The target was the ubiquinol-cytochrome c reductase iron-sulfur subunit from Hyphomicrobiales.

Target sequence: MNPDASAQALASIEVDLAPVEVGQAITVMWRGKPIFIRHRTDKEIEEAKEVPMSELRDQDARNPNVDANAPATDANRTAEGKEPWLIMIGICTHLGCIPKGQAPGDNKGEYGGWFCPCHGSQYDTAGRIRKGPAPENLWIPPYEFTSDTKIKIG

Starting binder sequence: QKRVDAKVKNVQDALDFLNEVDDDSIVNVFFVDPKGNPIQLNVTKAQAFAFLKHNYPDEYEEFLERLAQ

A model of the two together, with the target as the first chain:
């Protein structure tokens, strides 16, 4: 990202996700951070739900919108009733590189989610760290749905 | 696929840029919306147009009017 392109960072932003079809993803900027937003397929949701907690390196949801210490289930990384929508901060938790996986044709790694090219960290379809040096799941920003398809981040 | 990057000032400039890129492009477009939010779209050209049309309909209509002139 080029911070020089920003005129000002707002405390919150609102985005209508209606044009984001199943299997598509967009990135929006919030407080100088890339926010990854994906409209997940049924397969991606199912894959995330099927991962046992014992296989997760980071078992914390990393989601300020749920209870502290909530486990890293798919349900605790999405909003209730909005399970197809995965919204997270697109900054690798190793050293801060930007993971690939948002654009069509990007390398999604072995776990179908995001692949950080700097040191090979791989995140699954719920953005949870599965391989490589990153210590934590991709963090969820503070956000809420304000209508069926609109979100407010921040 | 071709990847094309742009840093532009506003929604109108983003629409003008998108109009000039190849239909099969992946775009990485940075702009500031009318509320002052910095936005980045890293998507296909078609996805970018759909997003801009839905989120900035007045600007999209102005763009269509300019094309018609």
């Amino acid at each position: 990202m080029n911070p020089d392109a920003s005129a000002q960072a707002l405390a919150s932003i609102e985005v209508d996700l209606a044009p984001v079809e199943v299997g598509q993803a967009i990135t929006v900027m919030w407080r100088g951070k890339p926010i990854f937003i994906r409209h997940r397929t049924d397969k991606e949701i199912e894959e995330a739900k099927e991962v046992p907690m014992s296989e997760l390196r980071d078992q914390d949801a990393r989601n300020p919108n749920v209870d502290a210490n909530a486990p890293a289930t798919d349900a605790n990384r999405t909003a209730e009733g909005k399970e197809p929508w995965l919204i997270m901060i697109g900054i690798c938790t190793h050293l801060g590189c930007i993971p690939k996986g948002q654009a069509p044709g990007d390398n999604k790694g072995e776990y179908g989610g995001w692949f950080c090219p700097c040191h090979g960290s791989q995140y699954d379809t719920a953005g949870r760290i599965r391989k490589g040096p990153a210590p934590e799941n991709l963090w969820i920003p503070p956000y809420e749905f304000t209508s069926d398809t609109k979100i407010k981040i921040g | 696929q071709k990847r094309v990057d742009a840093k532009v000032k506003n929604v109108q400039d983003a629409l003008d840029f998108l109009n000039e890129v190849d239909d099969d492009s992946i775009v990485n477009v940075f702009f500031v919306d009318p509320k002052g939010n910095p936005i980045q779209l890293n998507v296909t050209k078609a996805q970018a147009f759909a997003f801009l049309k839905h989120n900035y309909p007045d600007e999209y209509e102005e763009f269509l009017e300019r094309l018609a002139q």

All structures and binding outcomes described here were computed, and none was measured.

The first design changed binder Gln40 to Thr and Gln47 to Ala, and predicted affinity rose sharply. The starting binder had no reliable placement on the target. Now Thr40, in the binder's third strand, formed a backbone hydrogen bond with target Thr27, while Ala47, in the second helix, grazed target Pro19, Glu21 and Gln24. Threonine favors strands and alanine favors helices, so either edit may have helped. This design became the baseline.

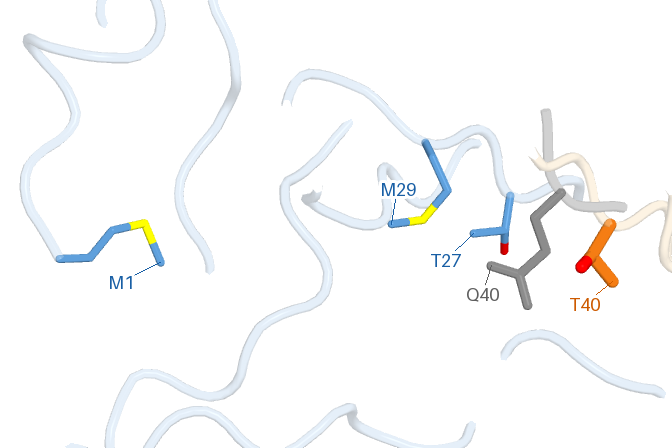
Gln40 to Thr near target Met1, Thr27 and Met29, with the old side chain gray, the new one orange and target residues blue. Each close-up shows one of several predicted models, with close polar atoms joined by dashes; only those that persist from model to model count as bonds in the text.

Pro38 to Arg, combined with Ala50 to Val, sent computed binding steeply down. In the baseline, Pro38 of the third strand lay against target Met29 and shared a backbone hydrogen bond with it, and Ala50 of the second helix rested on target Pro19. Both edits enlarged a residue in direct contact, and the binder no longer had a clear position. This design could not separate their effects.

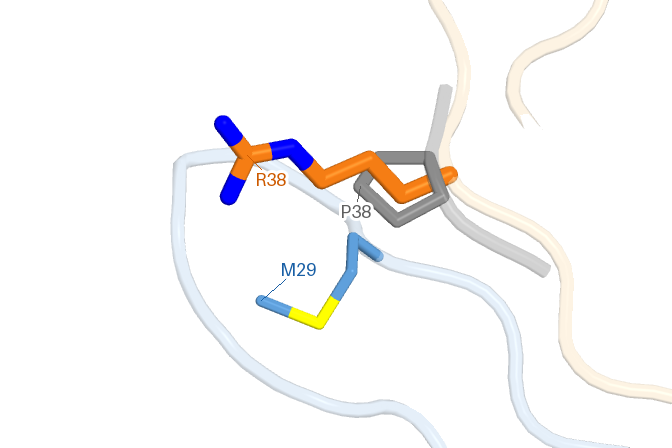
Pro38 to Arg beside target Met29.

With Arg3 changed to Leu and Asn28 to Tyr, predicted affinity fell far below the baseline. Arg3, in the first strand, had packed against target Pro104, whereas Leu3 made no consistent contact. In the second strand, Tyr28 pressed on target Ala103, which Asn28 had only brushed. That closer contact did not make up for whatever the pair disturbed.

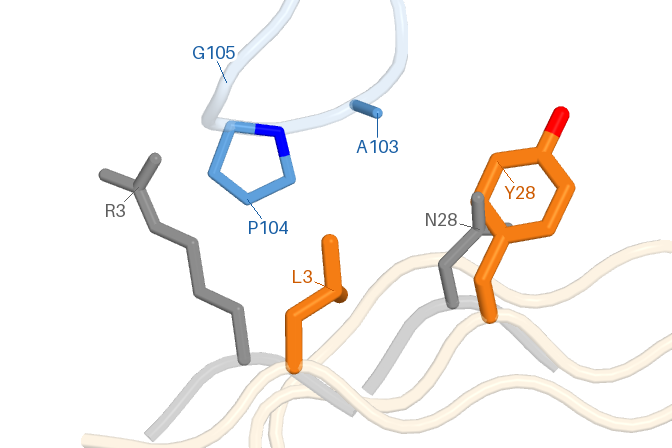
Arg3 to Leu and Asn28 to Tyr near target Ala103, Pro104 and Gly105.

The next design paired Arg3 to Tyr with Phe51 to Leu, and computed binding dropped heavily. Arg3 had touched target Pro104, and Phe51 had reached from the second helix into a hydrophobic patch formed by target Val15, Pro19 and Ile26. The variant could not be placed reliably. Leucine may have filled that patch less well than the aromatic ring, although Tyr3 could also have been responsible.

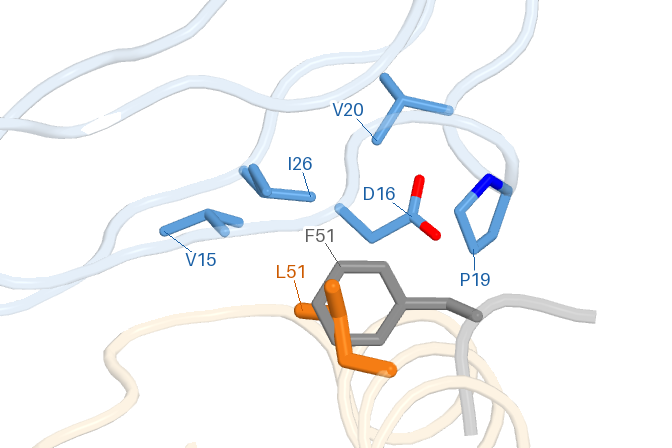
Phe51 to Leu among target Val15, Asp16, Pro19, Val20 and Ile26.

Changing Val43 to Thr caused a large fall in predicted affinity. Val43, in the third strand, had rested against target Gln24, and with threonine no dependable binding mode remained. The two side chains are similar in shape, but threonine replaces a methyl with a hydroxyl, which suggested that the position needed to be nonpolar.

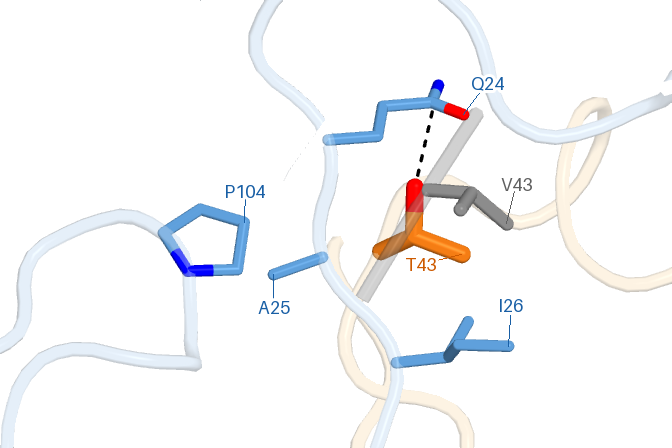
Val43 to Thr near target Gln24, Ala25, Ile26 and Pro104.

Computed binding also went far down with Asn55 to Phe. From the second helix, Asn55 had contacted target Asp16 and hydrogen bonded to its backbone. A phenyl ring cannot make that bond and needs more room, which may explain why the binder's placement became uncertain.

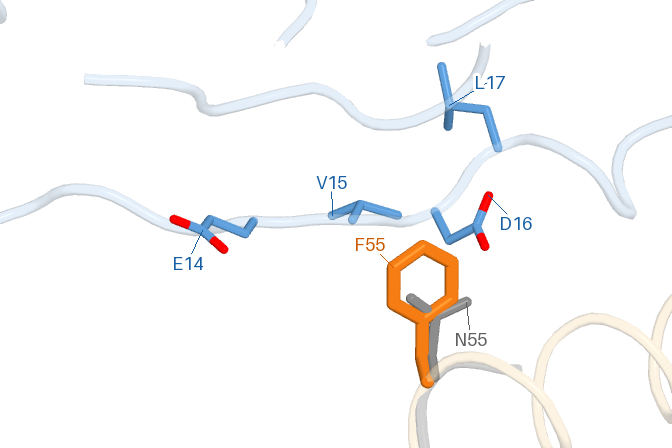
Asn55 to Phe, overlaid on the baseline pose, near target Glu14, Val15, Asp16 and Leu17.

Thr40 to Asp lowered predicted affinity. The backbone hydrogen bond with target Thr27 persisted, so the contacts did not account for the loss. Aspartate is charged and less suited to strands than threonine, and it may have made the pairing less favorable.

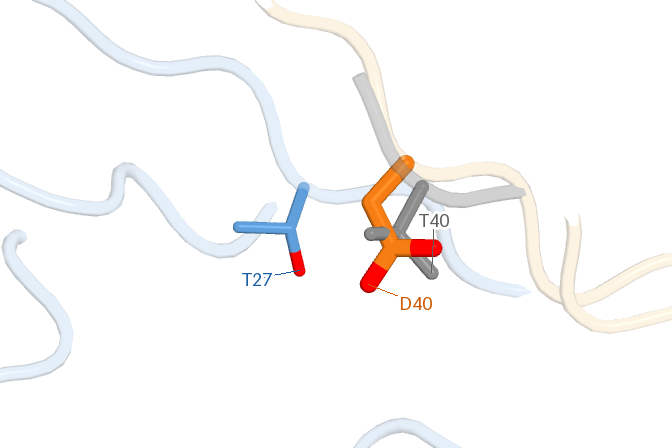
Thr40 to Asp opposite target Thr27.

When Arg3 to Leu was made alone, computed binding went up. Leu3 packed against target Pro104 as arginine had, but a compact, uncharged side chain was plausibly a better partner for the nonpolar proline ring. The result also implicated Tyr28 in the earlier loss, either by itself or in combination with Leu3. Leu3 was carried into the baseline.

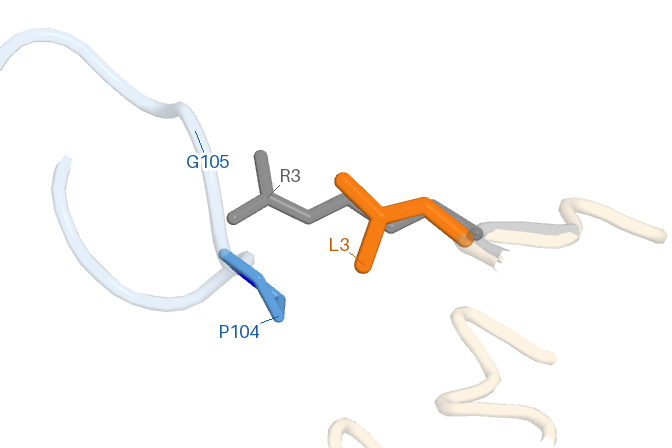
Arg3 to Leu beside target Pro104 and Gly105.

Predicted affinity rose with His54 to Ala. In the second helix, His54 had touched target Asp16 and Pro19, while Ala54 kept only the Asp16 contact. Since the gain came with less contact, it may have reflected relief of crowding or alanine's preference for helices. The baseline now included Ala54.

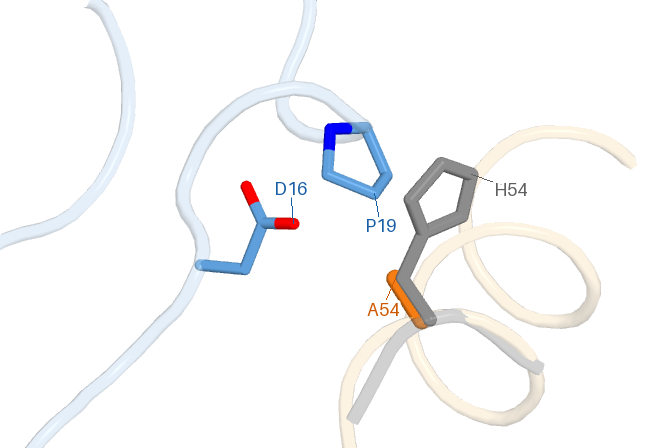
His54 to Ala near target Asp16 and Pro19.

Val43 to Leu left computed binding essentially unchanged. Leu43 retained the contact with target Gln24 and also reached target Val20 and Ile26. This longer nonpolar side chain was accommodated, but its added contacts brought no evident benefit, and the baseline kept valine.

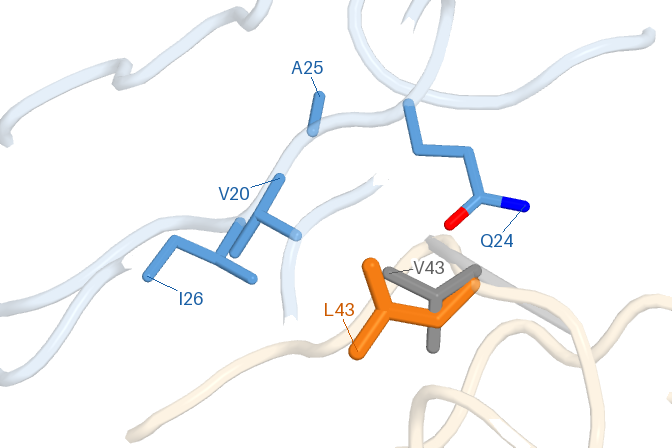
Val43 to Leu among target Val20, Gln24, Ala25 and Ile26.

Ala50 to Val, this time alone, sharply reduced predicted affinity. Ala50 had sat against target Pro19, and with valine the binder had no well-defined position. The branched side chain probably did not fit between the helix and the proline, and valine is also a poorer helix former. This edit could have been enough to explain the earlier loss with Arg38, whose own effect remained unknown.

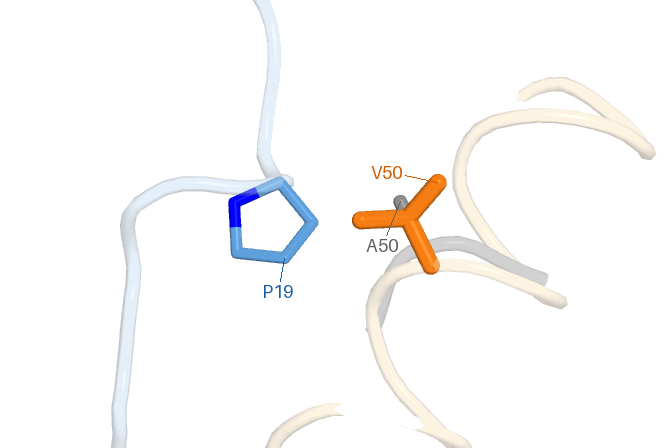
Ala50 to Val facing target Pro19.

Computed binding held about level after Glu65 to Arg. Neither side chain, located in the binder's third helix, made lasting contact with the target, which was consistent with a charge reversal mattering little there. Binder Ala54 lost its contact with target Asp16 at no apparent cost. The edit was not retained.

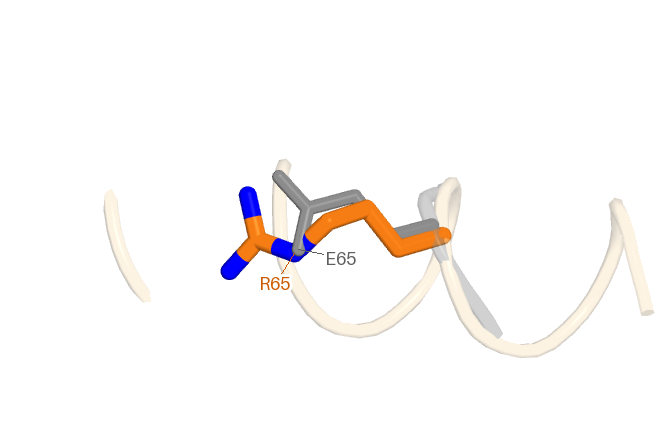
Glu65 to Arg, with no target residue close enough to be drawn.

Asn42 to Gly produced a steep decline in predicted affinity. Asn42, in the third strand, had formed a backbone hydrogen bond with target Ala25 and packed against target Gln102 and Ala103. Glycine kept the bond but lost the packing, and it may also have loosened the strand. Binder Asn28 now leaned on target Ala103 and Pro104, which did not compensate.

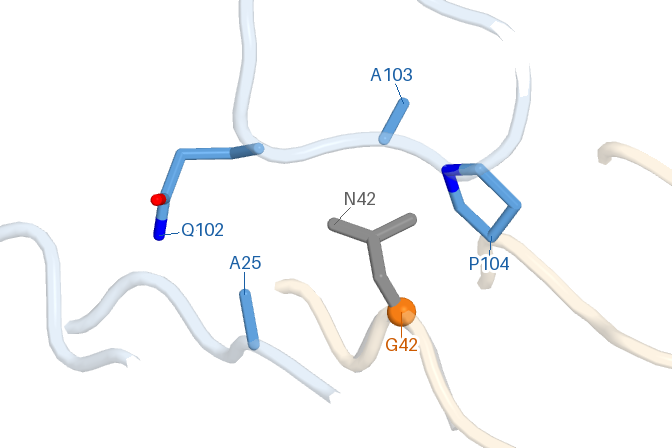
Asn42 to Gly near target Ala25, Gln102, Ala103 and Pro104.

At the same position, Asn42 to Tyr drove computed binding far down. No reliable placement was found to replace the contacts with target Ala25, Gln102 and Ala103. Taken with the glycine result, this suggested a space that needed filling but was too small for an aromatic ring.

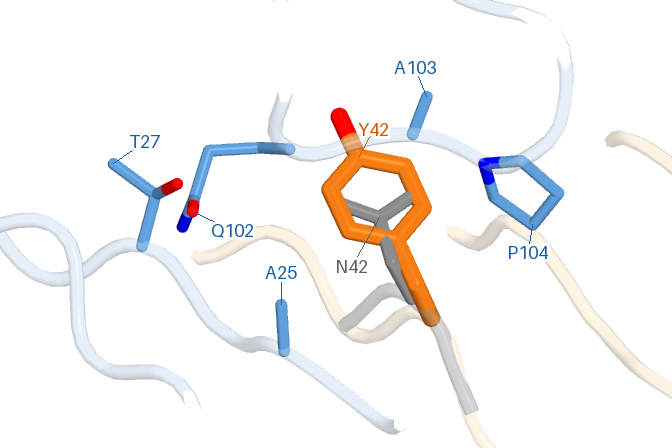
Asn42 to Tyr near target Ala25, Thr27, Gln102, Ala103 and Pro104.

Predicted affinity fell markedly with Ile39 to His. Ile39, in the third strand, had packed against target Val28. His39 kept that contact, reached target Met29 and hydrogen bonded to its backbone. The new interactions were apparently worth less than having a hydrophobic, strand-favoring residue against the valine.

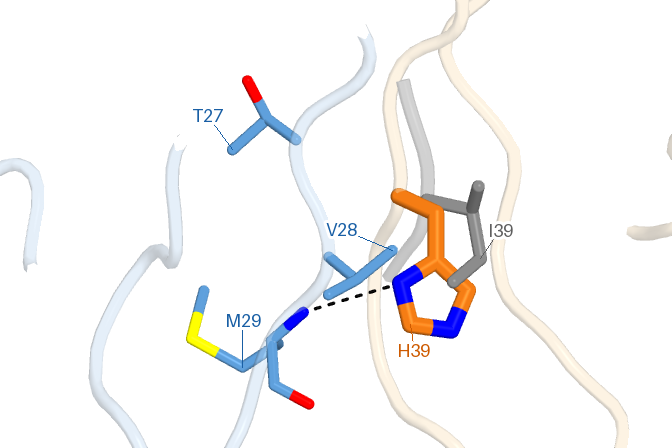
Ile39 to His beside target Thr27, Val28 and Met29.

Asn28 to Asp made no appreciable difference to computed binding. Both residues only skimmed target Ala103. This peripheral position seemed to accept a charge when size was preserved, in contrast to the bulky tyrosine tried earlier. Asn28 stayed in the baseline.

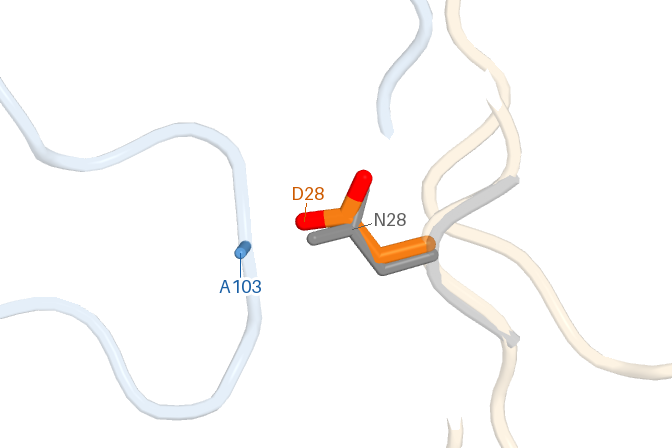
Asn28 to Asp near target Ala103.

With Thr44 changed to Ser, predicted affinity stayed about the same. Thr44, in the third strand, lightly touched target Gln24, and Ser44 did likewise while also brushing target Glu21. The threonine methyl appeared to contribute little, and the baseline was left as it was.

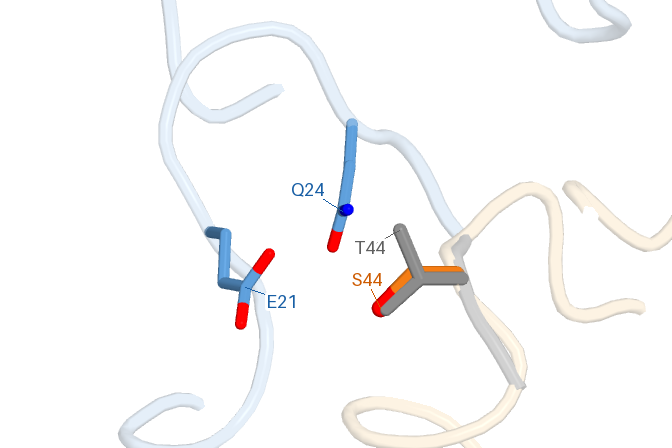
Thr44 to Ser near target Glu21 and Gln24.

Val43 to Ile brought a large drop in computed binding. Ile43 packed against target Ile26 instead of Gln24. Elsewhere, binder Asn37 gained a contact with target Ile13 and binder Leu3 lost target Pro104, suggesting that the binder had shifted. Because leucine had been tolerated, nonpolar character was evidently not sufficient, and extra bulk on a side chain branched next to the backbone may have been the obstacle.

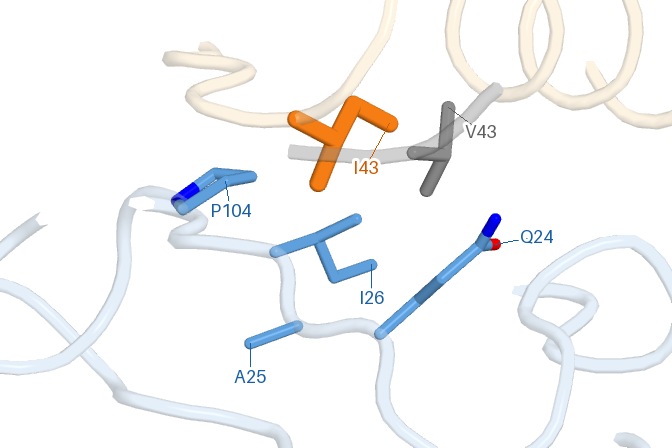
Val43 to Ile near target Gln24, Ala25, Ile26 and Pro104.

The best design overall carried Arg3 to Leu, Gln40 to Thr, Gln47 to Ala and His54 to Ala. Its interface was modelled with confidence, and its predicted affinity was far above that of the starting binder.

Final binder sequence: QKLVDAKVKNVQDALDFLNEVDDDSIVNVFFVDPKGNPITLNVTKAAAFAFLKANYPDEYEEFLERLAQ

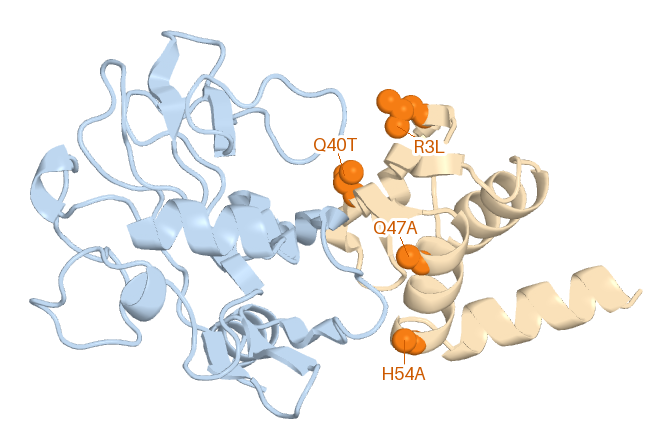
The final complex, with the target pale blue, the binder pale orange and side chains that differ from the start shown as orange spheres.

For this target, the predictions favored a binder strand running along target Gln24 to Met29, held by backbone hydrogen bonds from binder Thr40 to target Thr27 and from binder Asn42 to target Ala25. Along that strand, binder Pro38, Ile39 and Leu41 supplied nonpolar packing against target Met29, Val28 and Ile26, respectively, although only Ile39 was tested alone. Position 40 preferred threonine to aspartate, position 42 a medium-sized side chain against target Gln102 and Ala103, and position 43 valine or leucine. Nearby, leucine at binder position 3 suited target Pro104.

On the binder's second helix, the favored arrangement placed small alanines at 47, 50 and 54, Phe51 in the patch of target Val15, Pro19 and Ile26, and Asn55 within hydrogen-bonding reach of the target Asp16 backbone, though the individual roles of Ala47 and Phe51 were not isolated. The predictions argued against added bulk at binder positions 42, 50, 55 and probably 28, and against histidine at 39, glycine at 42, and threonine or isoleucine at 43. Conservative edits at the rim and a charge reversal away from the interface changed little, and additional contacts were no guarantee of better computed binding.